Side-chain edits in a minibinder against a DUF4142 protein

A single phenylalanine stands among the aliphatic and polar side chains of a helical surface on the target, a DUF4142 domain-containing protein from Hyphomicrobiales. A 64-residue minibinder was modelled against this surface, chiefly through its second and third helices. Every structure and every verdict on binding here was a prediction from a modelled interface, not a measurement.

Target sequence: MHRRQILSSIAALSAGFVATSAFAQATAKKTDPEAMGEAERKHAMMTMKVGALSLATSRIAEKKDTGPMVAQFAMFEVAEQETIADVLNSMKKSESAAKGSMTKPSEAEVMDMLDAEGKQMVEKLQGLSGTEFSKMYVMAQTEGHQKLLAIQEEYLKVGENREHLNVTKLARGQIKEHLKLLADIKTDLG

Starting binder: SARARRRAARRLYDRVMRAYRNGRVSSALALMVFHLYELFEATDGKSPTASERFRRLARTVLSI

Co-folded model of the target and the binder:
Amino acid sequence: MHRRQILSSIAALSAGFVATSAFAQATAKKTDPEAMGEAERKHAMMTMKVGALSLATSRIAEKKDTGPMVAQFAMFEVAEQETIADVLNSMKKSESAAKGSMTKPSEAEVMDMLDAEGKQMVEKLQGLSGTEFSKMYVMAQTEGHQKLLAIQEEYLKVGENREHLNVTKLARGQIKEHLKLLADIKTDLG
Amino acid sequence: SARARRRAARRLYDRVMRAYRNGRVSSALALMVFHLYELFEATDGKSPTASERFRRLARTVLSI
């Protein structure tokens, strides 16, 4: 007699099925290098949360009349923050098409991710222009990218998911490139 | 030149997409390369910075 057949007949009512599903899910999470574990979820949440302020302020910067270095940086930052959000979301739900459409976070979705200090920074930048805008923007972006870098480096110490590790290594490289660009802009601004 | 930067970027982009189709590059990494390529293309090849950043990303992905 098959053990599965007996369990289906007797335990079909609920408890055995629910316990089996929870146990299998926990086991797959710990032993599968393709599974999303707690470290991957924490990394994704923290990256998107800190990145939301960088995205929000860069969308504002695109609408301001700034110098060419700030304008280029803002264009890069918007595209790359939207990209990493899309990539991290695609790894949670399943794969995206390689040439697929990108789902960009709406303004409302981005603002909902900000804490009180982040919302205050957005309001402050909205009221600034010219060099005052650019100096505040570069300072905020530098602080945000330093936090983003630390988040990537913390995951790289403990992460075991192969895909997530590769995405994190590439994001770390982009963050370092952005920090170099921000340093150049700061020097140019004086 | 802008034309030279566009040709070099397109050659690398095509290599990454072939590697993706062959199963050697994941969809997540291909998506990162695709979006940065589109960002570079929006500059009409006039941004050496965008070109350098795209090419570095693409080469890194191909080496994984």
């Amino acid at each position: 007699m098959h053990r599965r057949q007996i369990l289906s007949s007797i335990a079909a009512l609920s408890a055995g099925f629910v316990a089996t599903s929870a146990f299998a899910q926990a086991t797959a999470k710990k032993t599968d290098p393709e599974a999303m574990g707690e470290a991957e979820r924490k990394h994704a949440m923290m990256t998107m949360k800190v990145g939301a302020l960088s995205l929000a302020t860069s969308r504002i910067a695109e609408k301001k009349d700034t110098g060419p270095m700030v304008a280029q940086f803002a264009m890069f930052e918007v595209a790359e923050q939207e990209t990493i959000a899309d990539v991290l979301n695609s790894m949670k739900k399943s794969e995206s098409a390689a040439k697929g459409s990108m789902t960009k976070p709406s303004e409302a979705e981005v603002m909902d991710m900000l804490d009180a200090e982040g919302k205050q920074m957005v309001e402050k930048l909205q009221g600034l222009s010219g060099t005052e805008f650019s100096k505040m923007y570069v300072m905020a972006q530098t602080e945000g990218h330093q936090k983003l870098l630390a988040i990537q480096e913390e995951y790289l110490k403990v992460g075991e998911n192969r895909e997530h590790l590769n995405v994190t290594k590439l994001a770390r490289g982009q963050i370092k490139e952005h920090l170099k660009l921000l340093a150049d802009i700061k020097t140019d601004l004086g | 030149s802008a034309r030279a930067r566009r040709r070099a970027a397109r050659r690398l982009y095509d290599r990454v997409m072939r590697a993706y189709r062959n199963g050697r590059v994941s969809s997540a990494l291909a998506l990162m390369v695709f979006h940065l390529y589109e960002l570079f293309e929006a500059t009409d090849g006039k941004s050496p910075t965008a070109s350098e950043r795209f090419r570095r990303l693409a080469r890194t992905v191909l080496s994984i």

Each variant was made from, and compared with, the best design so far, called the parent. All edited positions belong to the binder.

(1) Phenylalanine in place of Ala50 was predicted to destabilize the complex severely. The alanine, on helix 3, had rested against target Phe76. The ring kept that contact and also reached target Met75, but probably needed more room than this close approach allowed.

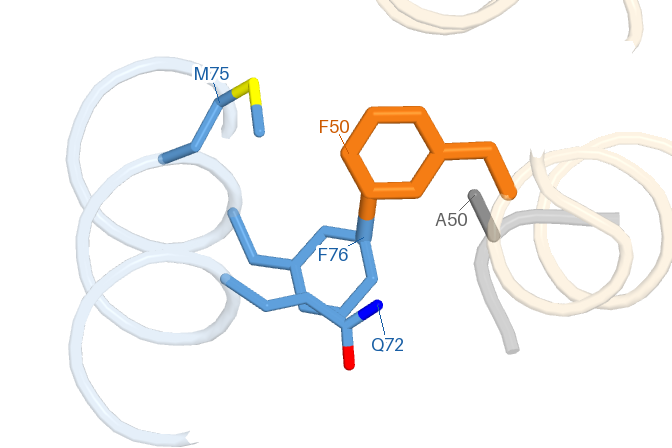
Phenylalanine for Ala50 near target Gln72, Met75 and Phe76, with the old side chain gray, the new one orange and target residues blue. Dashes in these pictures mark polar contacts in a single prediction; the text goes by what most predictions agree on, which may be fewer bonds.

(2) With methionine in place of Ser47 and glutamate in place of Arg53, the variant ranked far lower. Ser47, in a loop, had hydrogen-bonded to target Gln72, while Arg53, on helix 3, had formed salt bridges with target Glu80 and Glu177 and a hydrogen bond to His178. The variant could not be placed reliably on the target. Repulsion between glutamates was a plausible cause, though the edits were not separated.

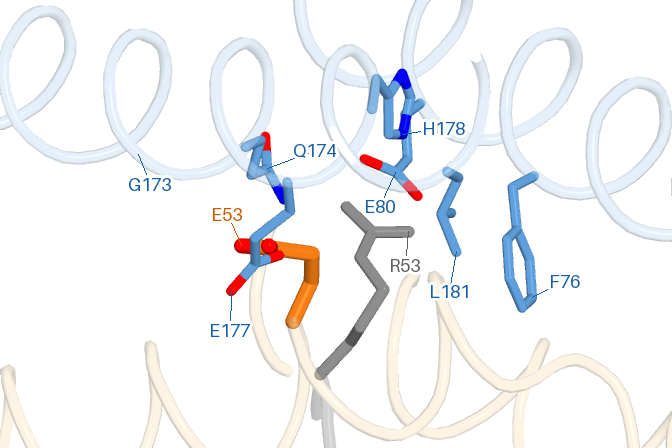
Glutamate for Arg53, laid onto the parent's pose, near target Glu80, Glu177 and His178.

(3) Glutamine in place of Thr49 made the modelled interaction weaker. Like the threonine, it lay against target Phe76 from helix 3, and it also reached target Gln72. However, binder Ser47 lost its hydrogen bond to Gln72, and binder Arg53 its packing against target Glu177. The longer side chain may have unsettled its neighbors.

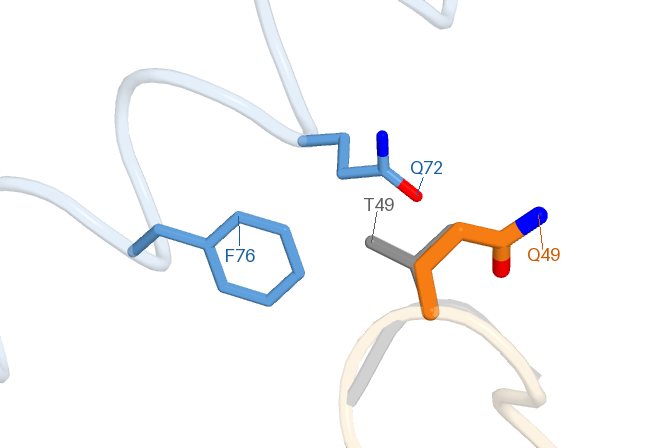
Glutamine for Thr49 near target Gln72 and Phe76, with the old binder laid onto the new pose.

(4) When glutamine stood in place of Thr60, the modelled interface improved. Both residues touched target Leu170 from late in helix 3, and binder Ile64 now joined them there. Glutamine suits a helix better than β-branched threonine, which may have helped this end settle against the leucine. The variant became the parent.

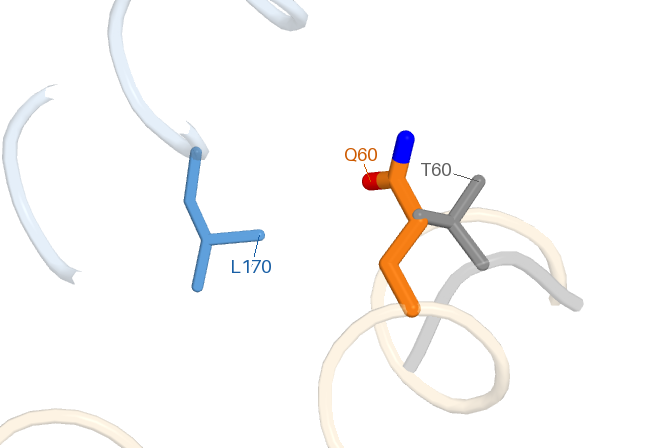
Glutamine for Thr60 beside target Leu170.

(5) Phenylalanine in place of Ala50, tried on the new parent, made predicted affinity fall sharply. The ring still met target Phe76, but the binder shifted. Its Tyr20 and Phe34 picked up target Ala98 and Gly100, respectively, while its Leu36 left target Glu80 and its Ser47 lost the hydrogen bond to Gln72. The movement suggested that the ring was too large to fit in place.

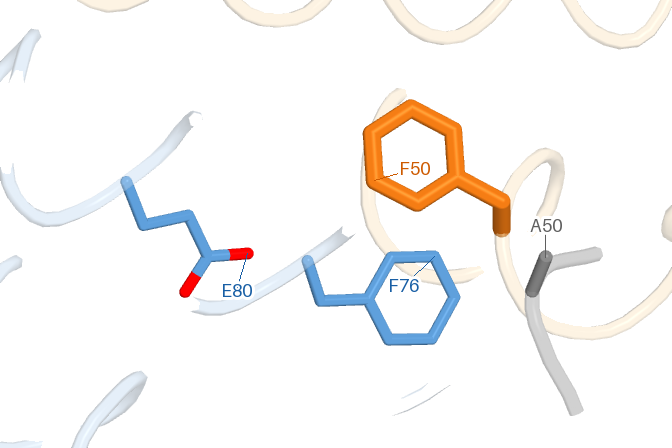
Phenylalanine for Ala50 near target Phe76 and Glu80.

(6) Tyrosine in place of Arg53 ranked far below the parent. The ring retained contact with target Glu177, but the salt bridges to Glu80 and Glu177, the hydrogen bond to His178 and the packing on Phe76 disappeared. Binder Ser47 also let go of target Gln72, and binder Ile64 of target Leu170. A rigid, neutral ring seemed a poor substitute for a flexible cation in these acidic surroundings.

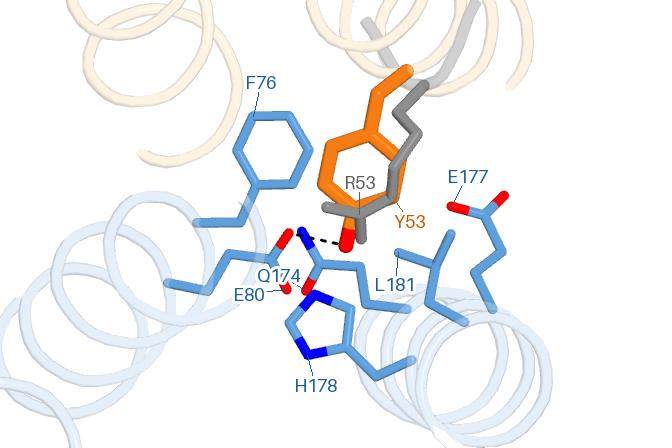
Tyrosine for Arg53 among target Phe76, Glu80, Glu177 and His178.

(7) Asparagine in place of His35, together with leucine in place of Ile64, left predicted affinity about level. On helix 2, the asparagine gave up the histidine's contact with target Met102 but kept Thr83 and added a hydrogen bond to it. The terminal leucine covered target Asn166 and Leu170 as isoleucine had, and binder Val61 gained contact with Leu170. Gains and losses may have cancelled, and the parent was retained.

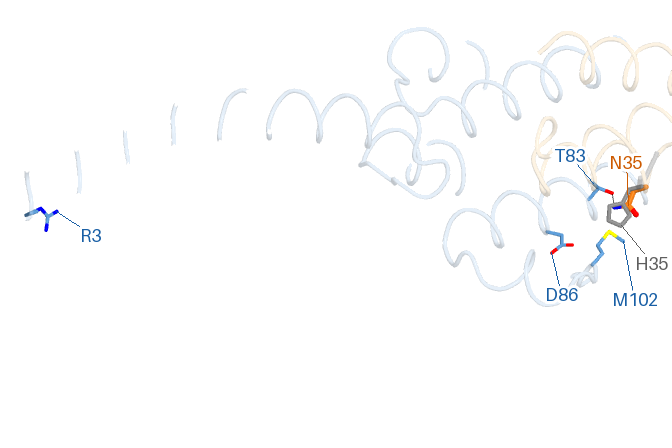
Asparagine for His35 near target Thr83, Asp86 and Met102.

(8) With isoleucine in place of Ala50, the modelled interface deteriorated greatly. Where alanine had fitted against target Phe76, the branched side chain yielded no dependable arrangement of the two proteins. Since aromatic and aliphatic replacements had both fared badly, size was the likely common problem.

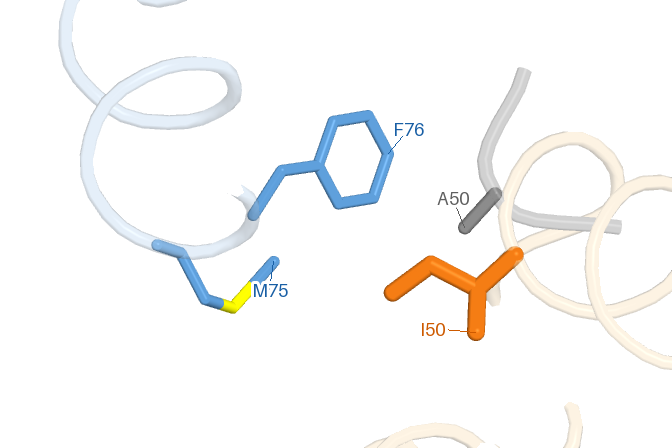
Isoleucine for Ala50 near target Met75 and Phe76.

(9) Methionine in place of Phe34 and isoleucine in place of Leu39 hardly changed the ranking. Both sat on helix 2. Phe34 had touched target Arg3, whereas the methionine only grazed target Ala98, Lys99 and Gly100. Isoleucine lost the leucine's contact with target Met75 but kept Phe76 and Ala79, apparently preserving enough hydrophobic packing. Neither edit was carried forward.

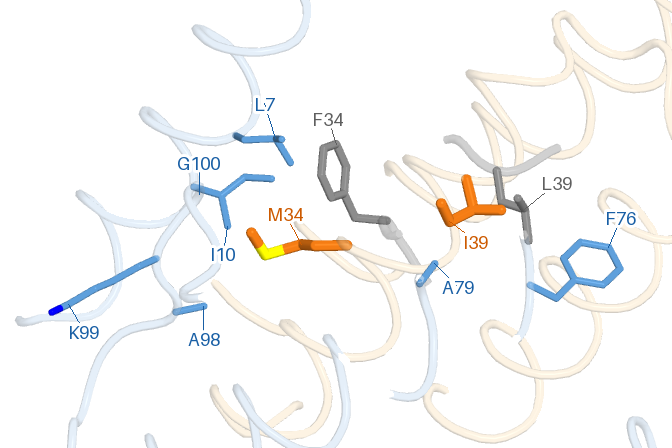
Isoleucine for Leu39 and methionine for Phe34, with target Phe76, Ala79, Ala98, Lys99 and Gly100.

(10) Glycine in place of Ala28, combined with lysine in place of Leu57, was predicted to destabilize the complex heavily. Ala28, early in helix 2, had nestled against target Met91 and Glu163, and Leu57, on helix 3, against target Leu170. The variant's position on the target was uncertain. Glycine could have loosened its helix, or lysine could have brought charge into a nonpolar contact.

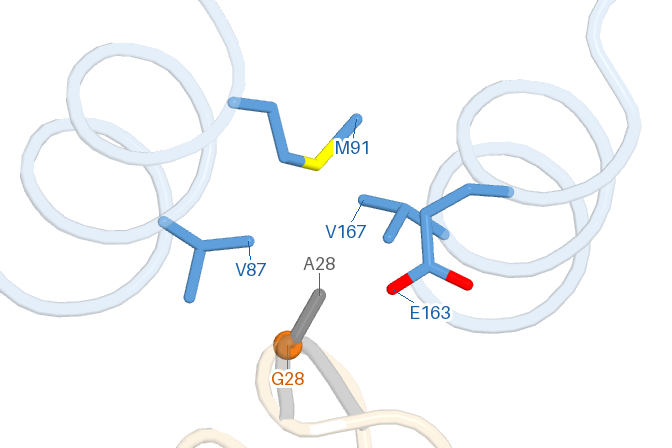
Glycine for Ala28, laid onto the parent's pose, near target Val87, Met91, Glu163 and Val167.

(11) Leucine in place of Phe34 ranked about even with the parent and was not kept. The ring's contact with target Arg3 vanished, and leucine found no consistent partner. Position 34 therefore appeared to contribute little to the interface.

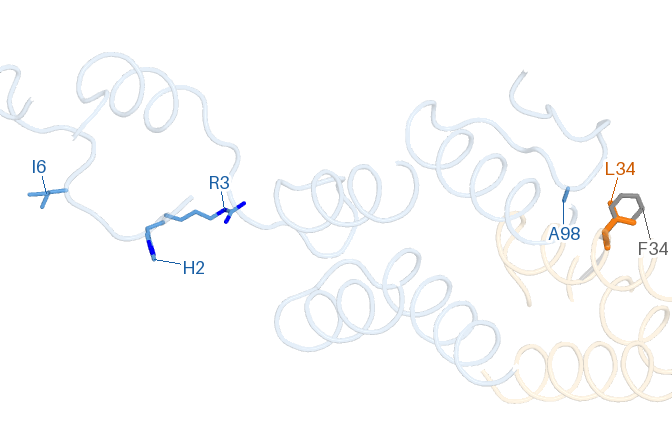
Leucine for Phe34 near target His2, Arg3, Ile6 and Ala98.

(12) Phenylalanine in place of Ala28 and tyrosine in place of Met32 made the modelled interaction much weaker. In the parent, Ala28 had met target Met91 and Glu163, and Met32, a helical turn away, target Val167 and Leu170. No trustworthy complex emerged. Crowding was plausible, but this variant alone could not show which ring was responsible.

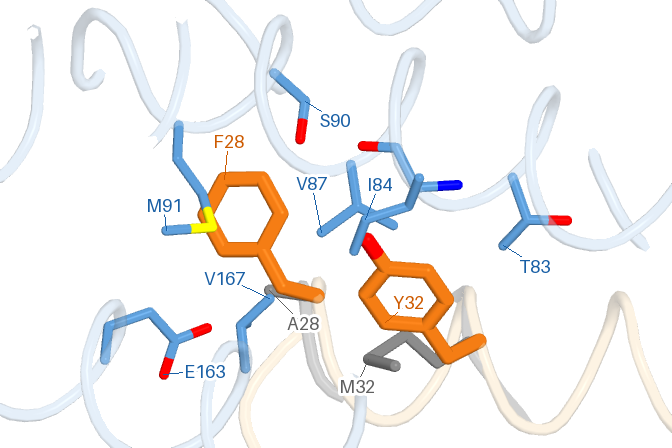
Phenylalanine for Ala28 and tyrosine for Met32, laid onto the parent's pose, near target Ile84, Val87, Met91, Glu163 and Val167.

(13) For glycine in place of Ala28 with tyrosine in place of Leu57, predicted affinity fell steeply. The model gave no clear placement, so the former contacts of Ala28 with target Met91 and Glu163, and of Leu57 with target Leu170, could not be followed. The glycine shared with variant 10 was a suspect, but both Leu57 replacements might also have been harmful.

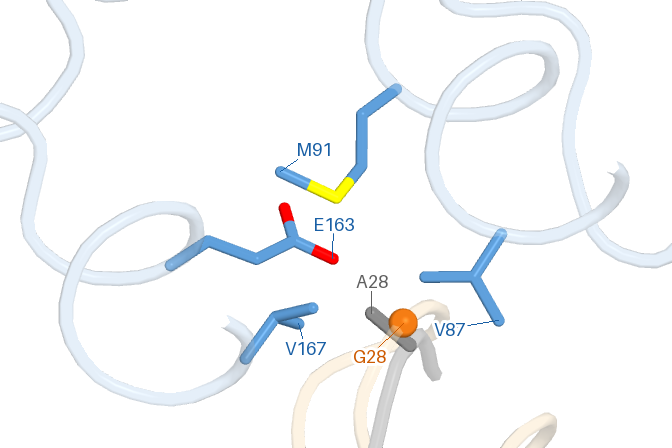
Glycine for Ala28 near target Val87, Met91, Glu163 and Val167.

(14) Lysine in place of Leu39 caused the modelled interface to deteriorate markedly. Leucine had covered target Met75, Phe76 and Ala79, whereas lysine touched only Ala79. Given the tolerance for isoleucine in variant 9, this nonpolar patch seemed to need a hydrophobic, uncharged partner.

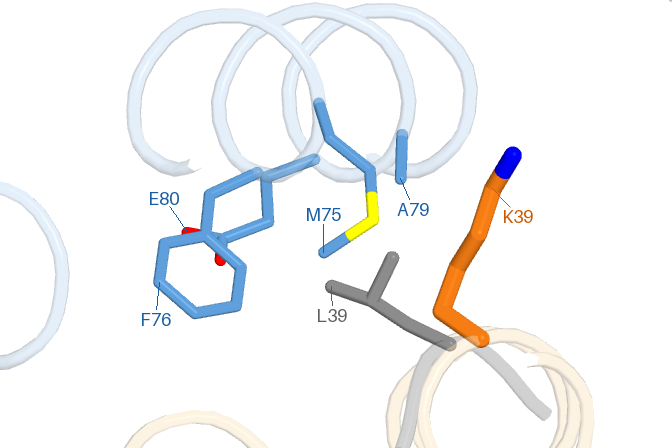
Lysine for Leu39 near target Met75, Phe76, Ala79 and Glu80.

(15) The variant with arginine in place of Ala28 ranked far lower. Although target Glu163, one of the alanine's contacts, offered an opposite charge, the binder found no convincing position. The space beside target Met91 was probably too tight for arginine, and perhaps for the phenylalanine of variant 12 as well.

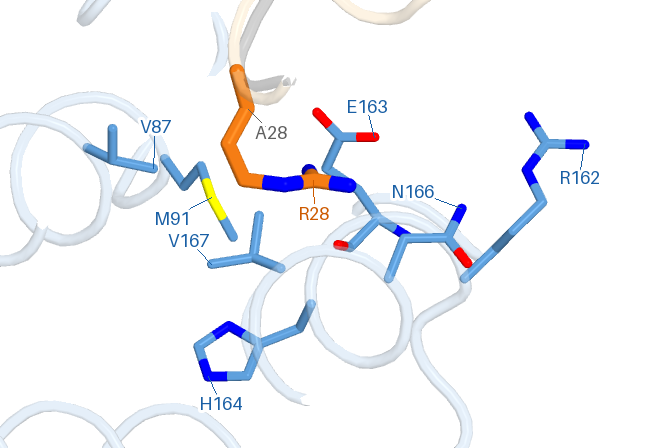
Arginine for Ala28, laid onto the parent's pose, near target Val87, Met91, Glu163 and Val167.

(16) Methionine in place of Arg56 was predicted to destabilize the complex substantially. From helix 3, the arginine had lain along target Glu177 and formed a salt bridge with it, but methionine merely brushed that residue. A new hydrogen bond from binder His35 to target Asp86 did not compensate, suggesting that the charge pair mattered.

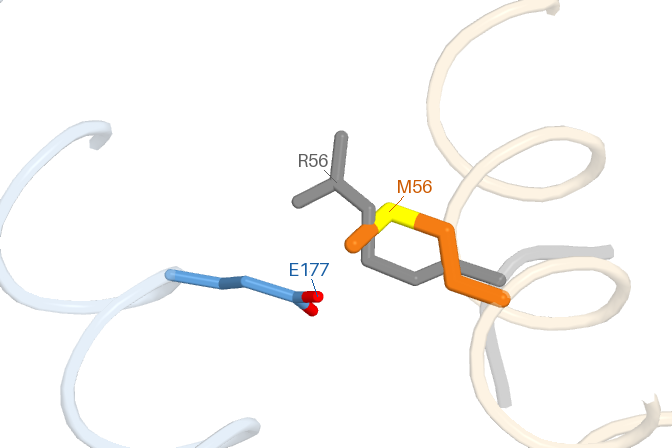
Methionine for Arg56 beside target Glu177.

(17) With tyrosine in place of Met32 and methionine in place of Leu36, the modelled interaction became stronger. Met32 had touched target Val167 and Leu170. The tyrosine kept Leu170, spread across target Thr83, Ile84, Val87 and Gln174, and both packed against and hydrogen-bonded to Glu80. Position 36, a turn further along helix 2, traded target Glu80 for Ala79 and Thr83. Elsewhere, binder His35 gained a hydrogen bond to target Asp86, and binder Val61 replaced Ile64 against target Leu170. The flexible methionine may have made room for a ring able to fill a nonpolar groove and satisfy a polar group at its edge, but neither edit was tested alone. Both were kept.

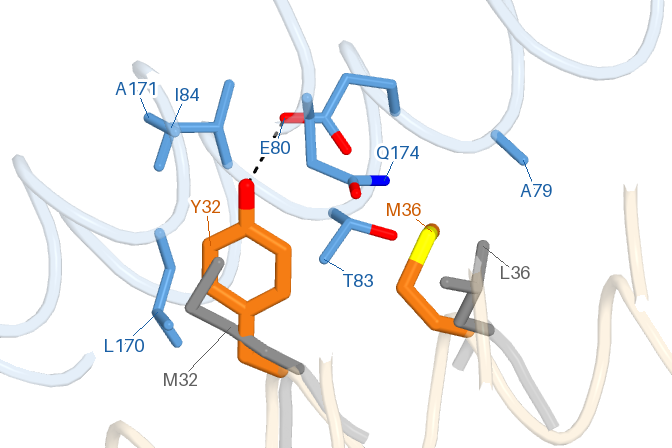
Tyrosine for Met32 and methionine for Leu36 near target Ala79, Glu80, Thr83, Ile84, Leu170 and Gln174.

Variant 17 was the best design overall, carrying Tyr32, Met36 and Gln60. It ranked far above the starting binder, and its interface was predicted with confidence.

Final binder: SARARRRAARRLYDRVMRAYRNGRVSSALALYVFHMYELFEATDGKSPTASERFRRLARQVLSI

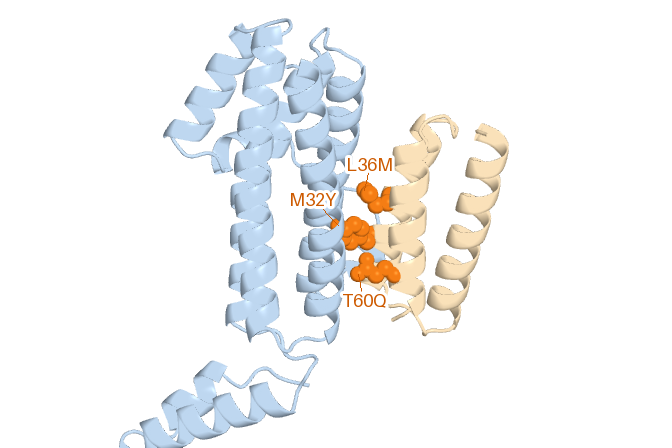
The final complex, with the target pale blue, the binder pale orange and the side chains that differ from the start as orange spheres.

For this target, the predictions favored nonpolar packing bordered by well-matched polar groups. Tyr32, paired with Met36, filled the space between target Ile84, Val87 and Leu170 while hydrogen-bonding to Glu80. Binder Leu29, Leu57, Gln60 and Val61 surrounded Leu170, with glutamine preferred to threonine at position 60. Target Phe76 was best met by an aliphatic residue at binder position 39, alanine at 50 and threonine at 49.

Arginine was favored at binder positions 53 and 56. In the final model, Arg56 kept its salt bridge to target Glu177, while Arg53 had lost its salt bridges but still lay against target Phe76 and hydrogen-bonded to His178. The predictions argued against removing either arginine, enlarging Ala28 or Ala50, or putting lysine at position 39. Glycine at 28 and replacements at 47 and 57 appeared only in poorly ranked pairs, so they remained suspect, whereas position 34 tolerated both hydrophobic alternatives tried.